Biochemist: The target is a bacterial RelE/ParE family toxin from a type II toxin-antitoxin system: MVFIESSRFSDRRRRYLDDDAFRSLQNLILMHPEQGRLIRGGRGLRKIRFAPSGRGKSGAFRVIYYLAVGESIIYLLDLYSKSDKDDLTPDEIKALAALIKP

The starting binder is a nanobody, numbered sequentially rather than by an antibody scheme: QVQLVESGGGSAQPGGSLRLSCAVSGSVSNFDFMGWFRQAPGKQRELVARIIVRDGRTNYADSVKGRFTISRDNGWNTVYLQSNSLKPEDSAVYYCNVKRINRITLRQDRYWGQGTQVTVSS

The two are predicted to dock like this:
């Protein structure tokens, strides 16, 4: 499996996660790549909760990703703090899905 | 833009070896994948070997595992396929391929060489 980051994910990851935390996120997804909940209307986009070690629950994040099984690629599309945002809007979901499905 | 030139193809006896080379040039250098595909007459083009540029990991088709080795130079200007223990079923046109994924749009730009023929006598 290969992780490919969108530019939005990379910008937010650099802001919110150190290298160890990002490695832990990658390992979490790799344990069971299909474990993230399918997003309604997301055309296969998945959402997973991630809480970095040593930060407690106040640092919890949502990670939006897409599992491209045929290519052995996991696309990391977005990252946001749970405290700042509960869910993606329908327009946000549509925009992210359009990145994956031409 | 991007130019791919394969070399090293030709004829071999069963059990023989060939070393394919792909010279990569042009104005773009941030590829995500580099690899070799092949196409035999009447068959679909299939992946033979892939190298992941970011970390150097490789993937091989089951039909070539243990016989073929993909490698590259330090600058990613040349990608190689060392093809050992050749069989008649390895006969095909071999294509070098590089792929880049746009990080904003996630569109995939794929670039192909003209191909080089490999023929293993039966």
């Amino acid at each position: 499996m290969v992780f490919i980051e969108s530019s939005r994910f990379s910008d937010r990851r650099r802001r919110y996660l150190d290298d160890d935390a990002f490695r832990s996120l990658q390992n979490l997804i790799l344990m069971h790549p299909e474990q993230g909940r399918l997003i309604r209307g997301g055309r296969g986009l998945r959402k997973i909760r991630f809480a970095p070690s040593g930060r407690g629950k106040s640092g919890a994040f949502r990670v939006i990703y897409y599992l491209a099984v045929g290519e052995s690629i996991i696309y990391l599309l977005d990252l946001y703090s749970k405290s700042d945002k509960d869910d993606l809007t329908p327009d946000e979901i549509k925009a992210l899905a359009a990145l994956i499905k031409p | 833009q991007v130019q791919l030139v394969e070399s090293g193809g030709g004829s071999a006896q069963p059990g023989g070896s060939l070393r394919l080379s792909c010279a990569v040039s042009g104005s773009v250098s941030n590829f995500d994948f580099m690899g070799w595909f092949r196409q035999a007459p009447g068959k679909q083009r299939e992946l033979v070997a892939r190298i992941i540029v970011r970390d150097g990991r490789t993937n091989y088709a089951d039909s070539v595992k243990g016989r073929f080795t993909i490698s590259r130079d330090n600058g990613w200007n040349t990608v190689y396929l060392q093809s050992n223990s050749l069989k008649p079923e390895d006969s095909a046109v071999y294509y070098c391929n590089v792929k880049r994924i746009n990080r904003i749009t996630l569109r995939q730009d794929r670039y192909w060489g003209q191909g080089t023929q490999v023929t293993v006598s039966s």

Where does it sit?

Structural biologist: On target strands carrying V2, I4, S72, I73 and Y75, bordered by loop residue S6 and helical S7, E71 and L99. All structures and binding changes here come from computation, not measurement.

Biochemist: What happens with I52T, R54W and N59M in the binder's CDR2?

Structural biologist: Predicted affinity rises. R54 hydrogen-bonds to the backbone of target F3, whereas W54 lies against target V2 and I4. M59 gains packing against target S72, while T52 loosens I52's contact with V2. Added nonpolar contact probably helps, though the replacements share the credit. This mutant becomes the current lead.

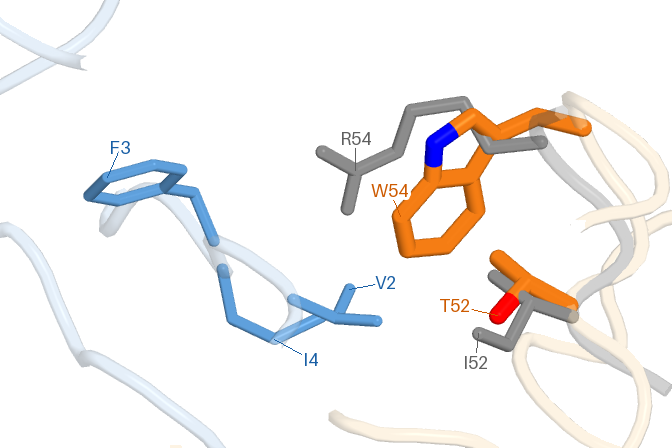
R54W and I52T beside target V2, F3 and I4, with old side chains gray, new ones orange and target residues blue. The close-ups each come from a single predicted structure, whose polar contacts are dashed; some don't hold up in repeat predictions, and the text doesn't count them.

Biochemist: And R103Y, in CDR3?

Structural biologist: A large predicted loss. R103 rests against target I4 and makes a backbone-to-backbone hydrogen bond with target S7. The mutant cannot be placed reliably; perhaps a rigid ring fits poorly where arginine's flexible chain lies.

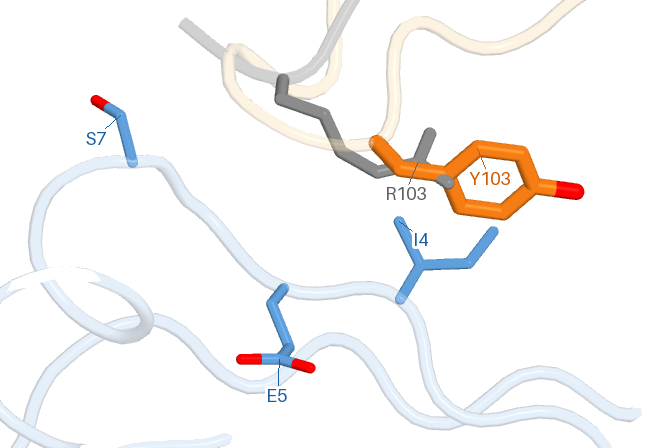
R103Y near target I4, E5 and S7.

Biochemist: What about K99V, R107P and R110E, also in CDR3?

Structural biologist: Predicted affinity falls sharply, and the binding mode becomes uncertain. In the current lead, K99 and R110 form salt bridges with target E71, while R107 has no lasting contact. Removing those positive charges and adding a negative one may hurt, as might proline's constraint on the loop.

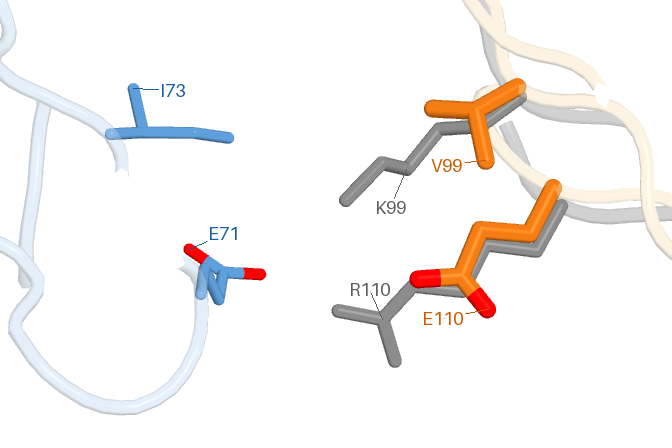
K99V and R110E near target E71 and I73, overlaid on the earlier pose.

Biochemist: How do M59L, K99R and T105P fare?

Structural biologist: They bring a large predicted loss, with no dependable placement. Binder M59 meets target S72, K99 pairs with target E71, and T105 grazes target L99. Arginine keeps the charge, so side-chain shape or the proline may matter, but their effects cannot be separated.

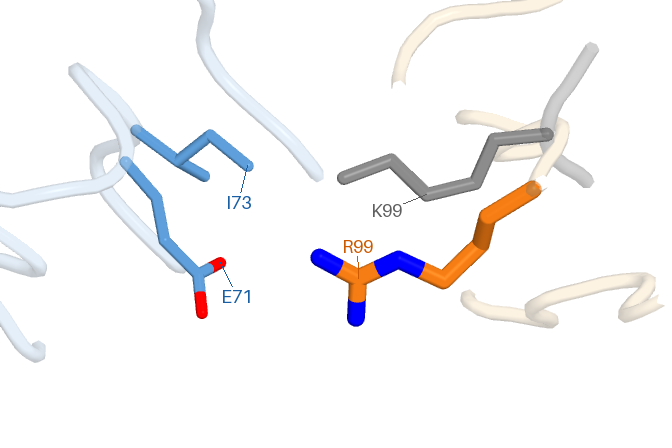
K99R near target E71 and I73.

Biochemist: Suppose we take R50Y, I101Y and L106Y?

Structural biologist: Predicted affinity drops steeply. CDR2's R50 hydrogen-bonds to the backbone of target E71. In CDR3, I101 contacts target I4, and L106 nestles against target S6, Y75 and L99. Bulky tyrosines may crowd these sites, although the mutant's position is too uncertain to tell.

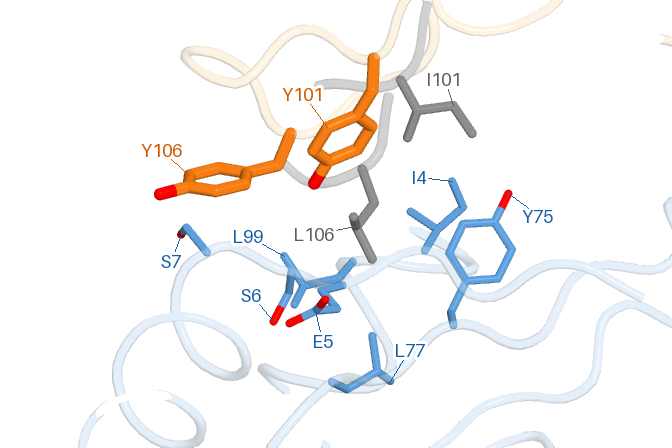
L106Y and I101Y near target I4, S6, Y75 and L99, overlaid on the earlier pose.

Biochemist: What do N30S, T52I and M59N do?

Structural biologist: The predicted loss is large. Binder position 30, in CDR1, stays off the target either way. I52 regains its packing against target V2, but N59 gives up methionine's contact with target S72, the likelier cause.

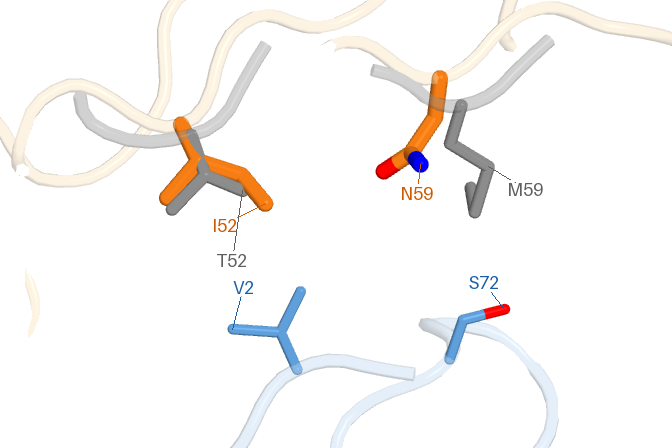
T52I and M59N near target V2 and S72.

Biochemist: And I101F?

Structural biologist: Predicted affinity falls a long way. Isoleucine sits against target I4, but with phenylalanine no trustworthy arrangement emerges. Both are hydrophobic, so I infer that size and shape matter here.

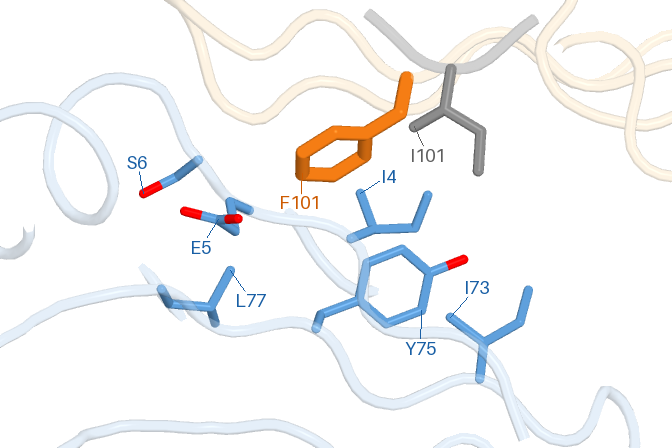
I101F near target I4, I73, Y75 and L77.

Biochemist: What about F33H, in CDR1?

Structural biologist: That gives a large predicted loss and leaves the placement unresolved. F33 covers target V2, I4 and I73. Histidine keeps a ring, but a smaller, more polar one, which probably suits this greasy patch poorly.

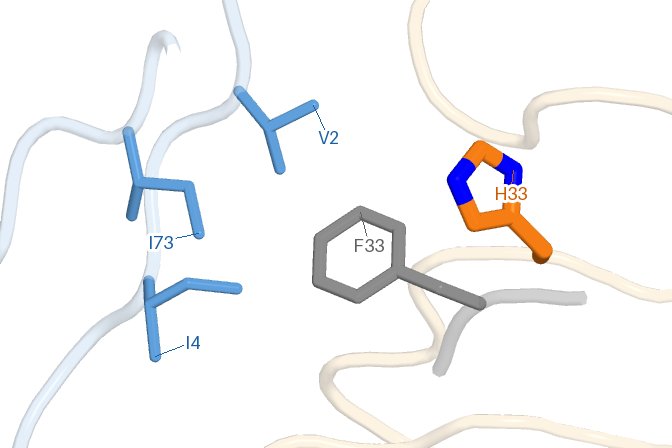
F33H near target V2, I4 and I73.

Biochemist: How does the mutant with W54R, K99A and I101F compare?

Structural biologist: Its predicted affinity falls substantially. R54 loses tryptophan's contacts with target V2 and I4, and A99 loses the salt bridge to target E71. F101 reaches target I4 and Y75, yet binder F33 and R103 lose touch with I4, and binder Q108 loses its hydrogen bond to Y75. The ring may displace its neighbours, though the other replacements could contribute.

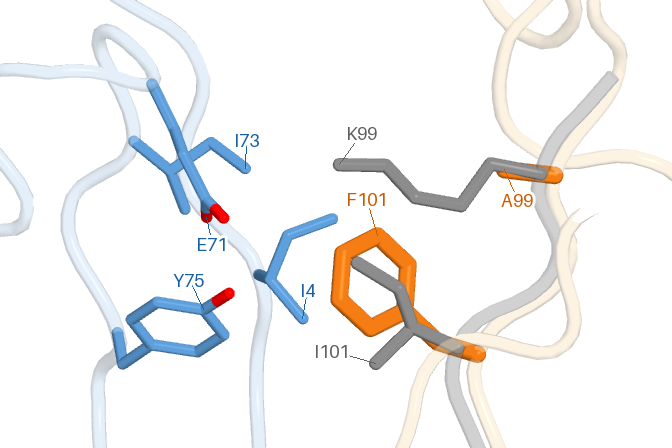
I101F and K99A near target I4, E71, I73 and Y75.

Biochemist: And R50L, W54E and I101Y?

Structural biologist: A steep predicted loss, without a credible pose. Leucine cannot make R50's hydrogen bond to the target E71 backbone, glutamate puts charge where W54 covers target V2 and I4, and tyrosine adds bulk where I101 meets I4. Any could be responsible.

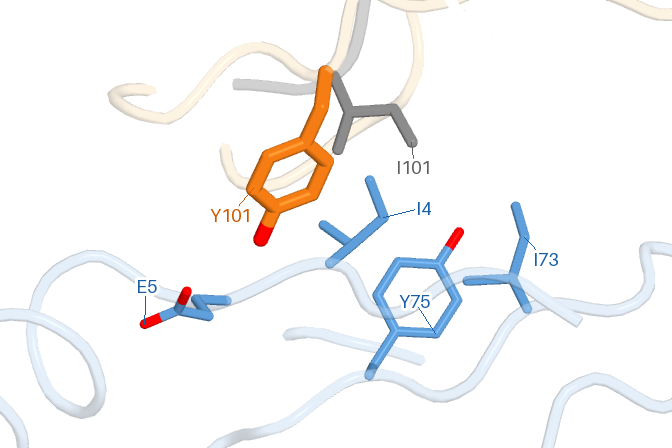
I101Y near target I4, I73 and Y75, overlaid on the earlier pose.

Biochemist: What comes of R50W, K99M and R107K?

Structural biologist: Predicted affinity falls heavily, and the mutant's orientation is unclear. The replacements remove R50, which bonds to the backbone of target E71, and K99, which pairs with its side chain. R107 has no stable contact to lose. I suspect the changes around E71, but cannot say which.

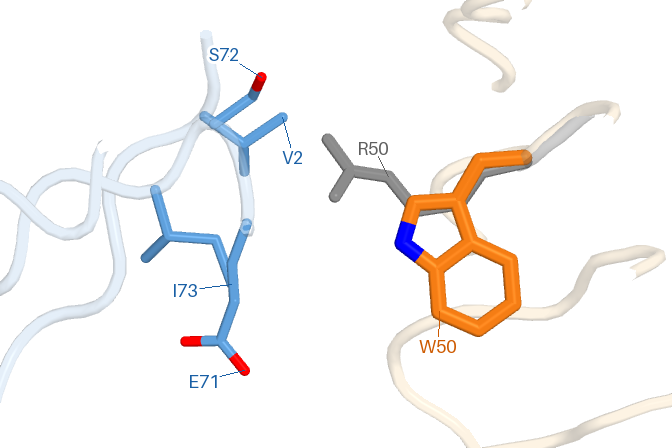
R50W near target V2, E71, S72 and I73, overlaid on the earlier pose.

Biochemist: And V53I, in CDR2?

Structural biologist: A predicted gain. Neither valine nor isoleucine holds a contact with the target, so the contacts do not explain it; the extra carbon might support the loop carrying W54. I53 joins the current lead.

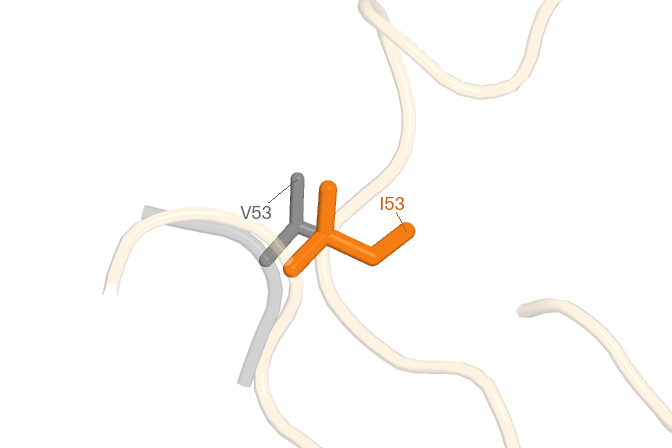
V53I, with no target residue close enough to be drawn.

Biochemist: What happens with F33L, R50S and I104K?

Structural biologist: Predicted affinity drops sharply, with no reliable complex to inspect. Leucine offers less surface than F33 to target V2 and I73, and serine is probably too short for R50's bond to the target E71 backbone. Lysine adds charge where CDR3's I104 brushes target S7 and L99. The blame cannot be divided.

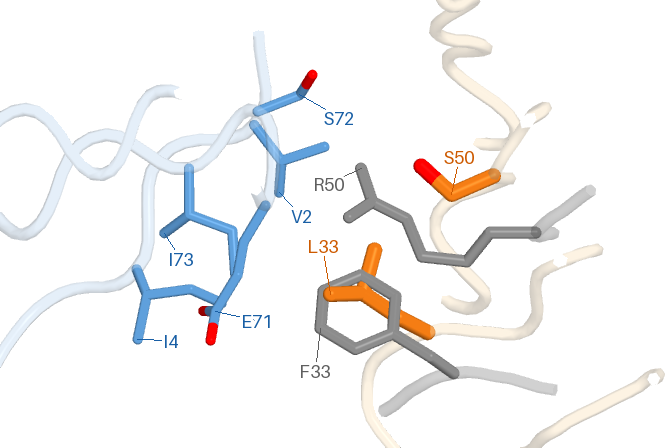
F33L and R50S near target V2, I4, E71, S72 and I73.

Biochemist: How about R50Y, W54Y and L106T?

Structural biologist: There is a large predicted loss, and the placement is doubtful. Arginine no longer reaches for the target E71 backbone. Smaller, more polar residues also take over from W54, against target V2 and I4, and L106, against target S6, Y75 and L99, plausibly thinning the hydrophobic contact.

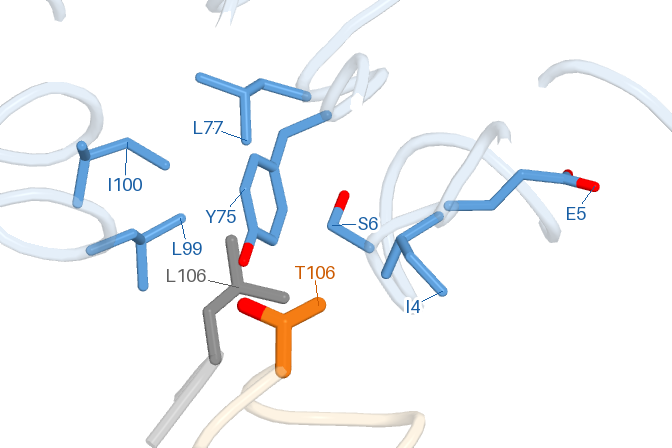
L106T near target S6, Y75 and L99, overlaid on the earlier pose.

Biochemist: What does M59N do by itself?

Structural biologist: Predicted affinity falls greatly. Methionine lies against target S72, whereas the shorter, polar asparagine only skims it and target M1. This isolates position 59 and suggests that M59 contributes to the predicted gain from I52T, R54W and N59M.

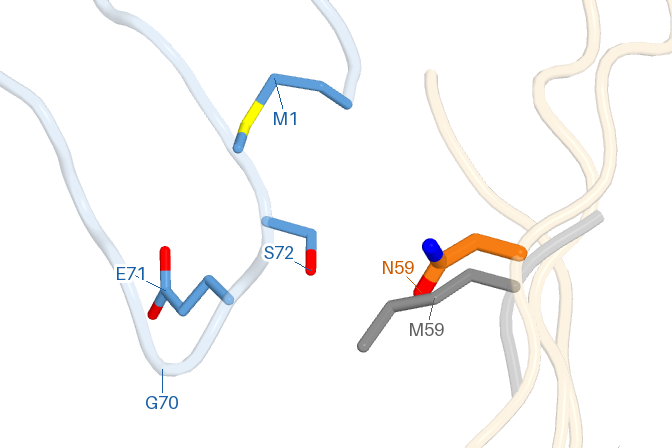
M59N near target M1, G70, E71 and S72.

Biochemist: And F33K?

Structural biologist: A large predicted loss, leaving no convincing pose. Lysine puts a charge where the phenyl ring covers target V2 and I73. Together with F33H, this suggests the patch wants a broad, nonpolar partner.

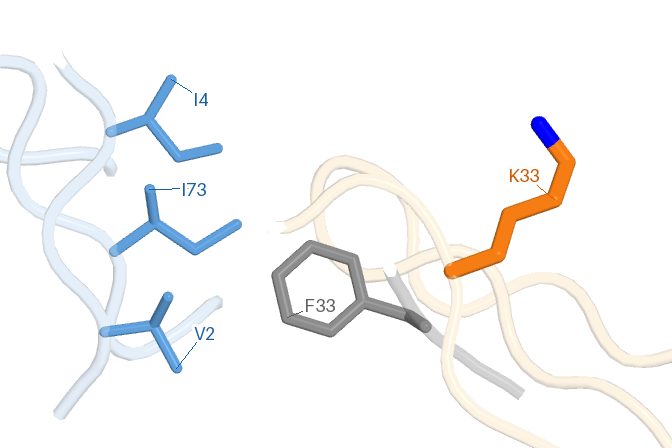
F33K near target V2, I4 and I73.

Biochemist: What about R50W alone?

Structural biologist: Predicted affinity plunges, and the binding mode is undetermined. Tryptophan presumably cannot reproduce arginine's long reach to the backbone of target E71. Every mutant lacking R50 shows a large predicted loss, but only this one isolates the position.

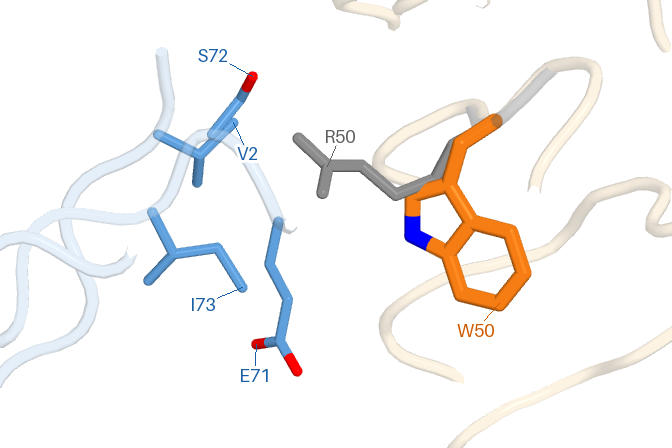
R50W near target V2, E71, S72 and I73, overlaid on the earlier pose.

Biochemist: How do R57G, K99M and Q108K fare?

Structural biologist: They give a predicted gain. In the current lead, CDR2's R57 only grazes target M1 and V2, and K99 now only brushes target E71 and I73; G57 and M99 give up those slight contacts. In CDR3, Q108's hydrogen bonds to target E71 and Y75 give way to a salt bridge between K108 and E71. The positive charge may be better placed there, though no replacement is isolated. K99 is evidently dispensable in this setting, and all three replacements are kept.

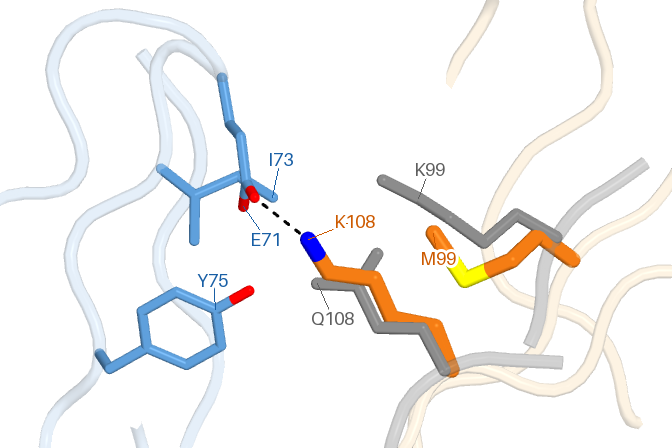
Q108K and K99M near target E71, I73 and Y75.

Biochemist: Which design is best overall?

Structural biologist: That mutant, carrying I52T, V53I, R54W, R57G, N59M, K99M and Q108K. It shows a large predicted gain over the start, with a confidently modelled interface. Its sequence is: QVQLVESGGGSAQPGGSLRLSCAVSGSVSNFDFMGWFRQAPGKQRELVARITIWDGGTMYADSVKGRFTISRDNGWNTVYLQSNSLKPEDSAVYYCNVMRINRITLRKDRYWGQGTQVTVSS

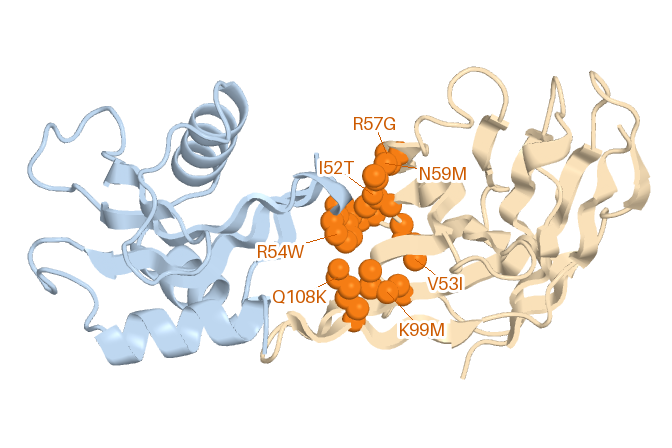
The whole final complex, with the target pale blue, the binder pale orange and side chains that differ from the start as orange spheres.

Biochemist: So what does this target want from a binder?

Structural biologist: The predictions favor nonpolar cover for its strands: binder F33 over target V2 and I73, W54 over V2 and I4, and a compact, branched I101 against I4 and Y75. Binder L106 fills the space by target S6, Y75 and L99, although it is only ever replaced alongside other residues.

They also favor long, flexible side chains around that patch. Binder M59 lies along target E71 and S72, and R103 rests against target I4 and S7 while bonding to S7 through its backbone. Target E71 takes positive partners, with binder R50 at its backbone and K108 at its carboxylate.

The clearest things to avoid, judging by single replacements, are polar or charged residues at binder position 33, asparagine at 59, and bulky rings at 50, 101 and 103.